# Editing a helical minibinder against a DUF4325 protein

The surface covered by this binder has two parts: loops that offer hydrophobic side chains, hydroxyls and scattered charges, and a neighbouring helix lined with tyrosines and glutamates. It belongs to a DUF4325 domain-containing protein from an unclassified Pseudoalteromonas, and the sequence shown may be just one domain.

Target sequence: MFKKLSKDFSKIPFGRSKIDGKDNGTKFREVHLRKWVSDCLASDEHLELDLNDLDIPMTSSFMEESFGGLIRFGYVEKADLLRILKLKSDDMSYIYEINEYISNAIQDPSAIKYDM

Starting binder, 93 residues: SDEAVEEFREAAEEVKERIDEDEEELESDDLALDREERIVKEMEAAILKKKLFEAAKKTGSEELKEEAYDLVRKLILVELRLFEKYKEALESV

The two are predicted to dock like this:
């Protein structure tokens, strides 16, 4: 499965919830990323996600809420996510940061979902 | 080149200074920054991380690339702890 963040979601992904912006990390996770990951797990294929061509720098809040949130809310096991997710970015810092958030995430049954 | 190495050292020093600031904020009993100030700080951190990786790449040195990765990882982890601190404080009301 191939997806591009700047095309399939937004050129200006930002923040954690609707108070931060329209194209926030909770929205990306719940409406798009969760489904893409689930479909790729079911079909045993990779999710190739291109992070190039954004209009703003991608921030820690967006990356952590989107990708760390997949583990935090129990949508996918860490090992499965690391196996299926293939990030493409000319800026290697995004790849390193997202992988760090996935690696450090822990499922938290008490976690609160923000408003989209 | 020597110019690329100097650019790397300047970028690395900015990241180290930011890590020290964030560690000091972690040790504080107060929430020093409001929501808008935290957003500005996140944008600044994103720029610093990108700048450091780009500078390391220009050097062609695997040693400096490794140093960049170690510094950015340290910054990411301290910023994660700050996020948890601010989240806990807001939820304790």
């Amino acid at each position: 499965m191939f997806k591009k963040l700047s095309k399939d979601f937004s050129k200006i992904p930002f923040g954690r919830s609707k108070i931060d912006g329209k194209d926030n990390g909770t929205k990306f996770r719940e409406v798009h990323l969760r489904k893409w990951v689930s479909d790729c797990l079911a079909s045993d294929e990779h999710l190739e996600l291109d992070l190039n061509d954004l209009d703003i720098p991608m921030t820690s809040s967006f990356m952590e809420e989107s990708f760390g949130g997949l583990i935090r809310f129990g949508y996918v096991e860490k090992a499965d996510l690391l196996r299926i997710l293939k990030l493409k970015s000319d800026d290697m810092s995004y790849i390193y940061e997202i992988n760090e958030y996935i690696s450090n995430a822990i499922q938290d049954p008490s976690a609160i979902k923000y408003d989209m | 080149s020597d110019e690329a190495v100097e650019e790397f050292r300047e970028a690395a020093e900015e990241v180290k200074e930011r890590i020290d600031e964030d560690e000091e904020e972690l040790e504080s009993d107060d929430l020093a920054l409001d929501r808008e100030e935290r957003i500005v700080k996140e944008m600044e951190a994103a720029i610093l991380k990108k700048k450091l990786f780009e500078a390391a790449k220009k050097t062609g040195s695997e040693e400096l690339k490794e140093e960049a990765y170690d510094l950015v990882r340290k910054l990411i982890l301290v910023e994660l702890r700050l996020f948890e601190k601010y989240k806990e404080a807001l939820e304790s009301v």

The binder's second helix ran from the target's Phe14 and Asp20, past Ser61, to Asp91 and Glu97. Its third helix lay along the target's Tyr96, Glu100 and Tyr101 and reached Arg16. Each mutant was made from the best design so far, the incumbent, and compared with it. All structures and binding effects here are computed, and only experiments could confirm them.

## Lys49→Glu/Tyr69→Arg/Phe83→Leu

The first mutant, Lys49→Glu/Tyr69→Arg/Phe83→Leu, was expected to be a much weaker binder. Lys49 had hydrogen-bonded to the target's Ser60 and formed a salt bridge with its Glu97. Glutamate instead put two negative charges together, a plausible cause of the loss. The binder also shifted, with Arg69 still against target Tyr96 and residue 83 leaving target Arg16 for Ser60 and Ser61.

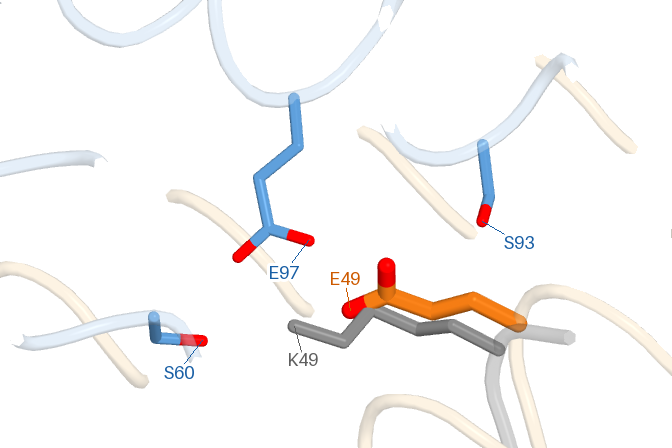
Lys49→Glu, with the old side chain gray, the new one orange, and target Ser60, Ser93 and Glu97 blue. Here and below, any dashes link polar atoms that lie close in one sampled model; a bond that most other predictions lack is treated as absent in the text.

## Phe53→Tyr/Leu77→Ser/Leu80→Arg

Phe53→Tyr/Leu77→Ser/Leu80→Arg was expected to hurt badly. Arg80 formed a salt bridge with target Glu64, where leucine had rested, but came close to the target's Arg16 and Arg72, so repulsion may have outweighed attraction. Residue 53 traded target Ser93 and Tyr96 for Glu97, and Ser77 made no lasting contact.

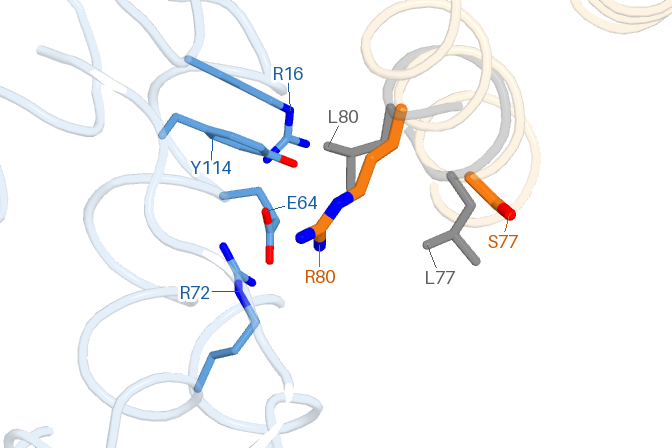
Leu80→Arg and Leu77→Ser with target Arg16, Glu64, Arg72 and Tyr114, the old binder overlaid on the new pose.

## Tyr69→Arg

On its own, Tyr69→Arg was expected to help, and this mutant became the incumbent. Tyrosine had lain against target Tyr96, whereas arginine only grazed it, so the contacts did not explain the gain. The same edit had been in the first mutant, showing how a losing combination can conceal a useful change.

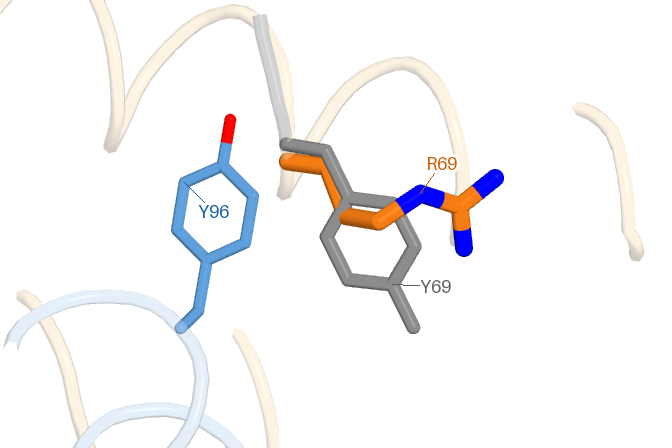
Tyr69→Arg beside target Tyr96.

## Met43→Gln/Ala46→Lys/Lys50→Ile

A far weaker binder was expected from Met43→Gln/Ala46→Lys/Lys50→Ile, which could not be placed reliably on the target. Met43 had nestled among target Phe14, Pro57 and Thr59, Ala46 had skimmed target residues 57 to 59, and Lys50 had met target Asp91. A polar amide on a hydrophobic patch, or a long lysine in a small space, could have disrupted the fit.

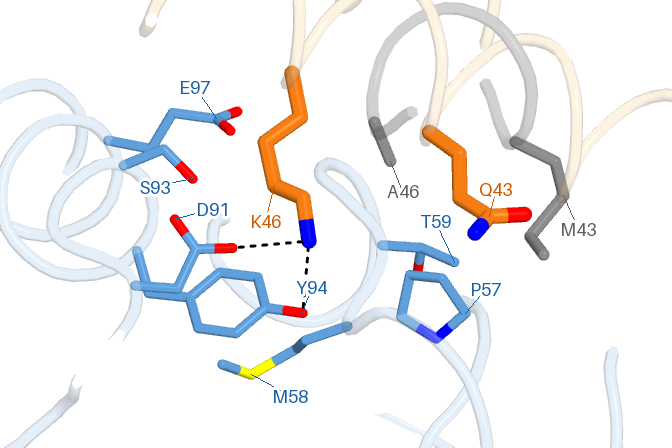
Ala46→Lys and Met43→Gln with target residues including Pro57, Met58 and Thr59.

## Lys49→Ala/Arg69→Tyr/Leu77→Ala/Phe83→Ile

Together, Lys49→Ala/Arg69→Tyr/Leu77→Ala/Phe83→Ile were expected to hurt greatly, and no dependable binding arrangement emerged. Alanine could not supply Lys49's salt bridge to target Glu97. However, this mutant also undid the helpful edit at 69 and removed the ring beside target Arg16, so the blame could not be assigned.

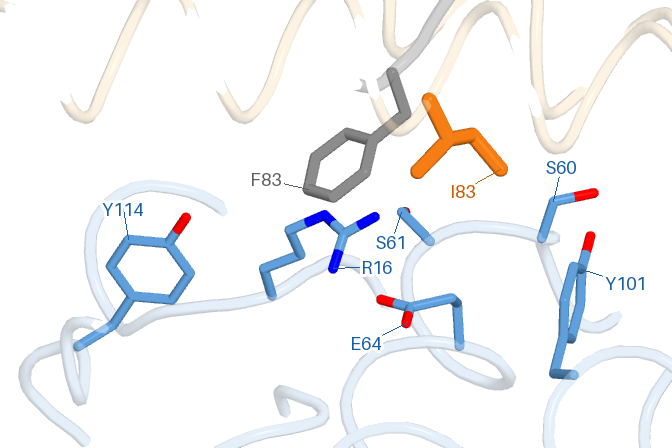
Phe83→Ile amid target residues including Arg16, Ser61 and Glu64.

## Ala46→Ser/Arg73→Leu/Lys87→Ile

The mutant Ala46→Ser/Arg73→Leu/Lys87→Ile was expected to be a weaker binder. Ser46 gained a hydrogen bond to the backbone of target Ser60, and Ile87 met target Ile19 and Tyr114. But residue 73 lost its salt bridge to target Glu100, the binder moved, and Met43 slipped off target Thr59. The new contacts apparently did not compensate for the rearrangement.

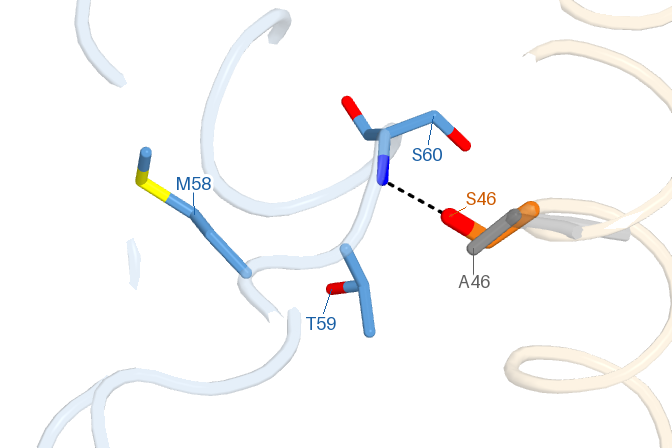
Ala46→Ser with target Met58, Thr59 and Ser60, the old binder superimposed on the new pose.

## Glu42→Lys/Lys50→Val/Leu77→Ala

Glu42→Lys/Lys50→Val/Leu77→Ala was expected to hurt severely and left the binder's placement uncertain. Glu42 had hydrogen-bonded to both the backbone and side chain of target Ser61. Lysine cannot accept hydrogen bonds as a carboxylate does, making it a likely contributor, although Lys50, which had contacted target Asp91, was replaced too.

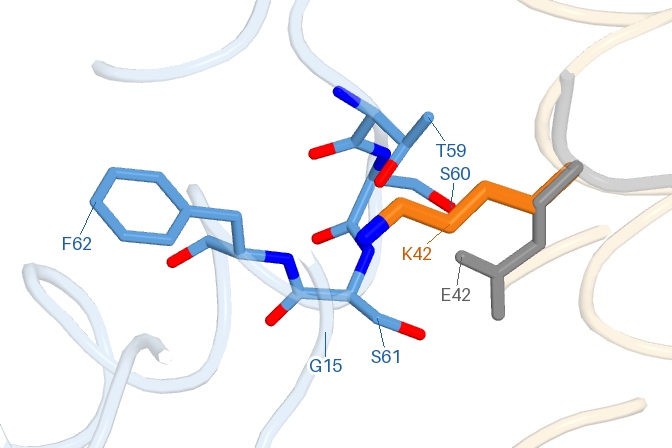
Glu42→Lys with target Gly15 and Thr59 through Phe62, the mutant overlaid on the earlier pose.

## Val5→Ile/Leu33→Asp/Arg35→Ile/Arg69→Tyr

With Val5→Ile/Leu33→Asp/Arg35→Ile/Arg69→Tyr, the design was expected to be a much weaker binder. Positions 5 and 33 stayed off the target, Ile35 still touched target Ile19, and Tyr69 returned to target Tyr96, adding a backbone hydrogen bond. The binder's Glu79 drew near the like-charged target Glu97. That repulsion and the reversal at 69 may have contributed, but the contacts poorly explained so large a loss.

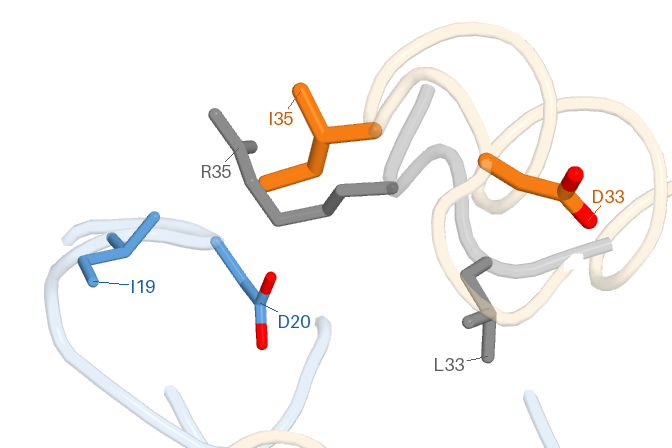
Arg35→Ile and Leu33→Asp with target Ile19 and Asp20.

## Leu77→Lys

The single edit Leu77→Lys was expected to hurt. Leucine had only brushed target Asn104, and lysine found no steady partner. The interface offered little explanation; perhaps leucine supported the binder's own helical packing.

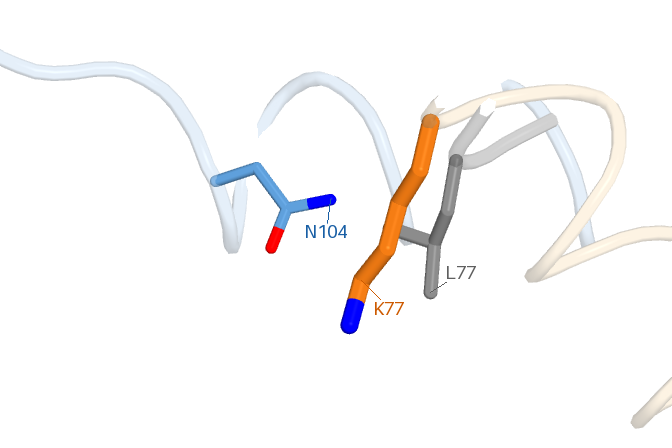
Leu77→Lys with target Asn104.

## Arg35→Lys/Ile39→Gln/Phe53→Tyr

Arg35→Lys/Ile39→Gln/Phe53→Tyr was expected to yield a weaker binder. Target Asp20 gained a salt bridge from Lys35 and a hydrogen bond from Gln39, while residue 53 moved from target Ser93 to Met92 and Tyr96. Meanwhile, residue 35 left target Ile19, and Lys49 sat less closely against target Glu97. Added polar bonds may bring little, since both partners must first shed water.

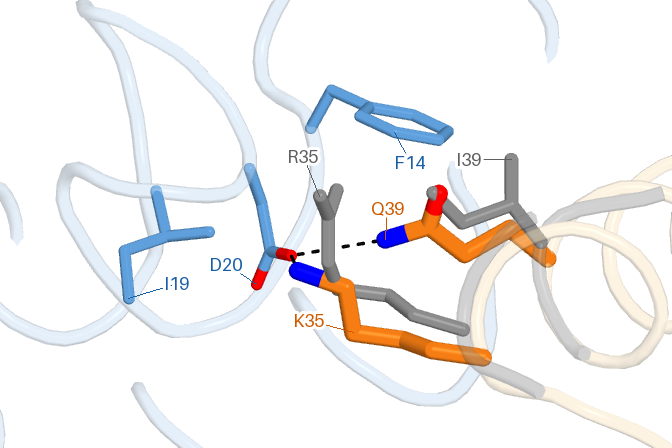
Arg35→Lys and Ile39→Gln near target Phe14, Ile19 and Asp20.

## Met43→Trp/Ile76→Lys/Glu91→Ala

The combination Met43→Trp/Ile76→Lys/Glu91→Ala was expected to hurt a great deal, and it gave no trustworthy complex. Ile76 had been tucked against target Glu97, Glu100 and Tyr101, where burying a charge could be costly despite the nearby acids. Tryptophan may also have been too bulky beside target Phe14 and Pro57. The binder's Glu91 had made no lasting contact.

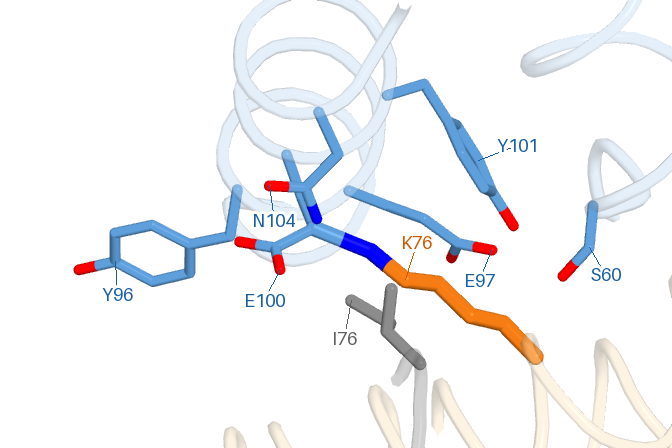
Ile76→Lys among target residues including Glu97, Glu100 and Tyr101.

## Met43→Phe/Glu62→Lys/Lys87→Glu

Met43→Phe/Glu62→Lys/Lys87→Glu was expected to be a stronger binder, and all three edits were carried forward. Phe43 retained methionine's contacts with target Phe14, Pro57 and Thr59, where a rigid ring may fit better than a flexible chain. Glu87 hydrogen-bonded to target Tyr114, which lysine had scarcely reached, and Lys62 stayed outside the interface. No mutant separated their contributions.

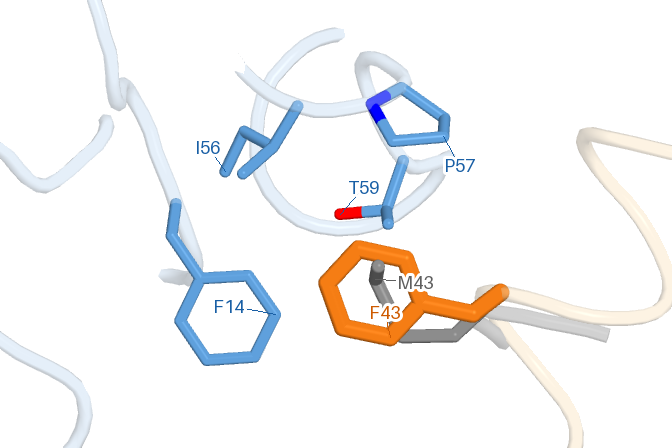
Met43→Phe with target Phe14, Ile56, Pro57 and Thr59.

## Ile39→His/Lys65→Gln/Glu66→Lys/Arg73→Lys

The edits Ile39→His/Lys65→Gln/Glu66→Lys/Arg73→Lys were expected to help, and they entered the incumbent together. His39 kept contact with target Phe14 and added a hydrogen bond to target Asp20. Glutamine had done likewise in a losing mutant, so the difference may lie in histidine's ring or in the accompanying edits. Lys73 stayed against target Tyr96 and Glu100 without the salt bridge, and positions 65 and 66 remained off the target.

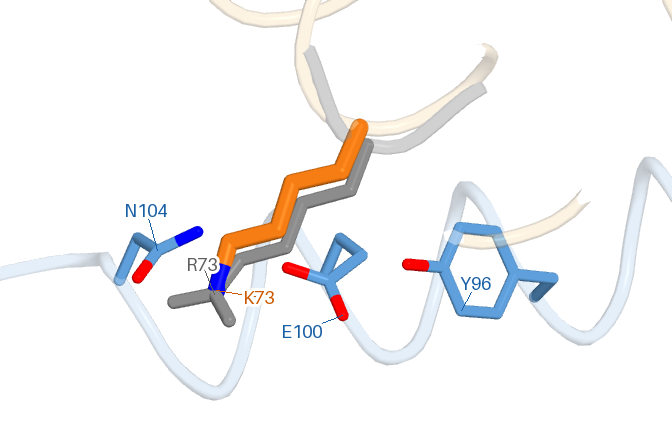
Arg73→Lys alongside target Tyr96, Glu100 and Asn104.

## Glu42→Asp/Lys73→His/Ile76→Pro

Glu42→Asp/Lys73→His/Ile76→Pro was expected to make a far weaker binder. Asp42, one carbon shorter than glutamate, lost both hydrogen bonds to target Ser61. Pro76 kept target Tyr101 but lost Tyr96, Glu97 and Glu100, and His73 also left target Tyr96. Proline lacks the backbone hydrogen that a helix uses for bonding, so it may have distorted the third helix.

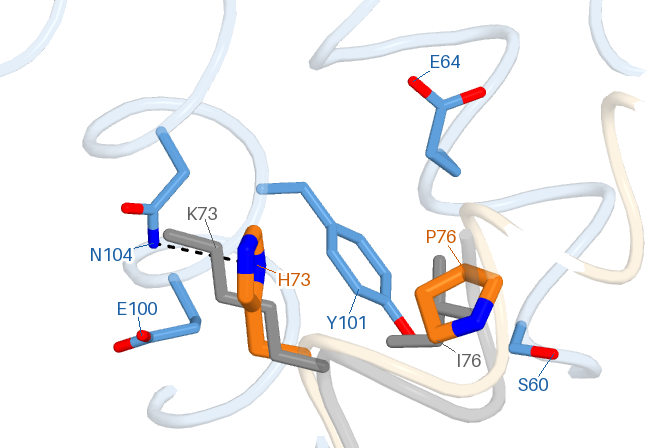
Ile76→Pro and Lys73→His with target residues including Glu100 and Tyr101, the old binder aligned to the new pose.

## Phe43→Leu/Lys49→Pro/Val72→Ser/Leu80→Ile

Combining Phe43→Leu/Lys49→Pro/Val72→Ser/Leu80→Ile was expected to hurt sharply, with no reliable bound position. Proline removed the lysine that had engaged target Ser60 and Glu97 and probably strained the second helix. The mutant also shrank the side chain facing target Phe14 and Pro57 and made the one facing target Tyr96 polar.

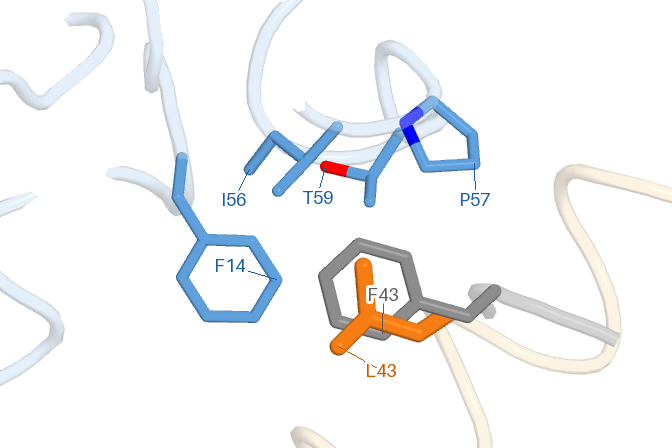
Phe43→Leu beside target Phe14, Ile56, Pro57 and Thr59.

## Ile47→Lys/Lys73→Arg/Phe83→Glu

Ile47→Lys/Lys73→Arg/Phe83→Glu was expected to leave binding about the same, so the incumbent stayed. Arg73 regained the salt bridge to target Glu100, Glu83 replaced ring contact with a salt bridge to target Arg16, and Lys47 had no steady partner. Lys49, however, lost its hydrogen bond to target Ser60. Gains and losses may have cancelled.

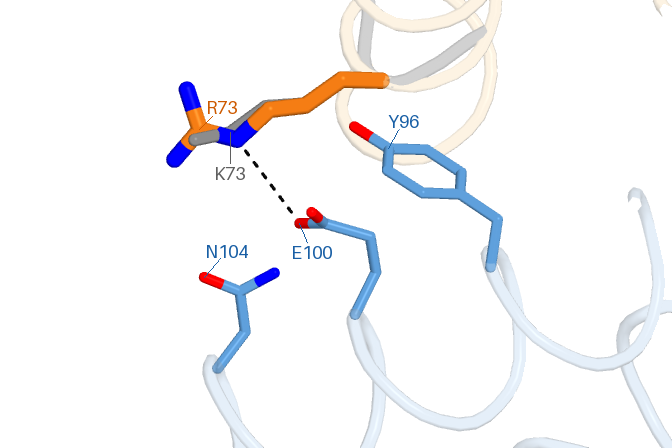
Lys73→Arg with target Tyr96, Glu100 and Asn104.

## Asp70→Glu

Asp70→Glu was expected to be roughly neutral and was not kept. Neither side chain engaged the target, and the charge was unchanged, consistent with so little effect.

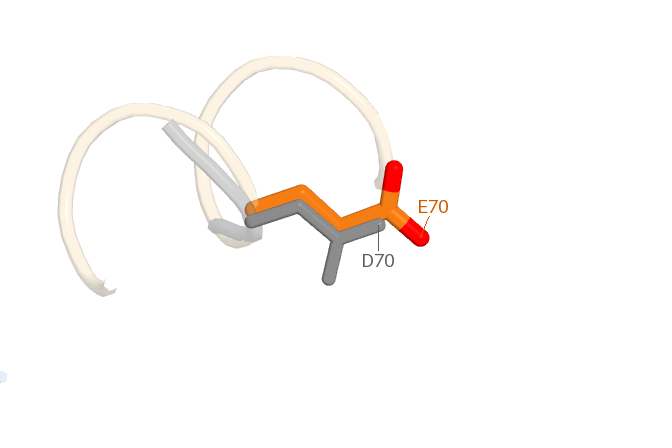
Asp70→Glu, with no target residue near enough to draw.

## Leu80→Gly/Leu90→Glu/Glu91→Asp

A stronger binder was expected from Leu80→Gly/Leu90→Glu/Glu91→Asp, which became the incumbent. Gly80 gave up leucine's contact with target Glu64, Glu90 stayed clear, and the binder's Asp91 merely grazed target Ile112, as glutamate had. Lys73 also came off target Glu100. These contacts did not account for the gain, though removing leucine from beside a charged group might have let water back in.

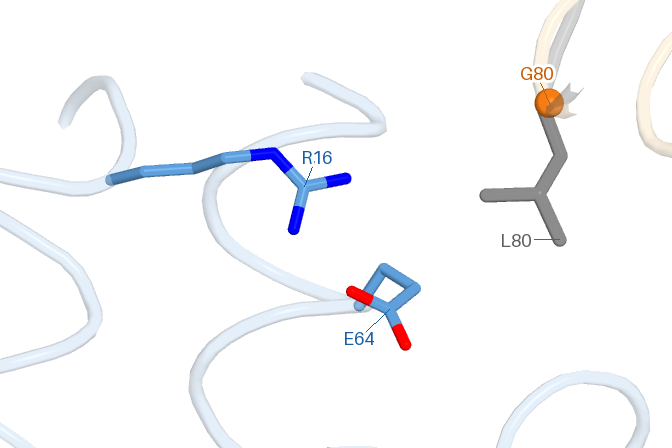
Leu80→Gly with target Arg16 and Glu64.

## The resulting design

The best design carried Ile39→His/Met43→Phe/Glu62→Lys/Lys65→Gln/Glu66→Lys/Tyr69→Arg/Arg73→Lys/Leu80→Gly/Lys87→Glu/Leu90→Glu/Glu91→Asp. It was expected to be a far stronger binder than the start, and its interface was predicted with confidence.

Final sequence: SDEAVEEFREAAEEVKERIDEDEEELESDDLALDREERHVKEFEAAILKKKLFEAAKKTGSKELQKEARDLVKKLILVEGRLFEKYEEAEDSV

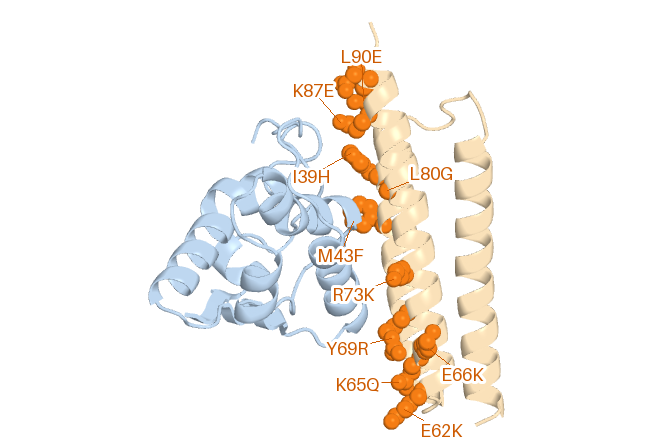
The whole final complex, with the target pale blue, the binder pale orange and the side chains changed from the start as orange spheres.

## What this target wants

On the binder's second helix, the predictions favored a hydrophobic side chain at 43, phenylalanine in the best design, against target Phe14, Ile56, Pro57 and Thr59. Around it they favored polar groups of suitable reach and charge: Glu42 for target Ser61, Lys49 for target Ser60 and Glu97, Lys50 for target Asp91, and Arg35 and His39 for target Asp20.

Along the target helix bearing Tyr96 and Tyr101, they favored the binder's nonpolar Phe53, Val72 and Ile76, plus Arg69, the only gain traced to a single edit. Farther on, the best design used Phe83 against target Arg16 and a hydrogen-bond acceptor, Glu87, for target Tyr114, while position 80 needed no side chain.

Because most edits came in groups, the cautions remain inferences. The predictions disfavored reversed charges at 42 and 49, a shorter acid at 42, glutamine or tryptophan at 43, lysine at 46, 76 or 77, a positive charge at 80 near the target's arginines, and proline within either binding helix.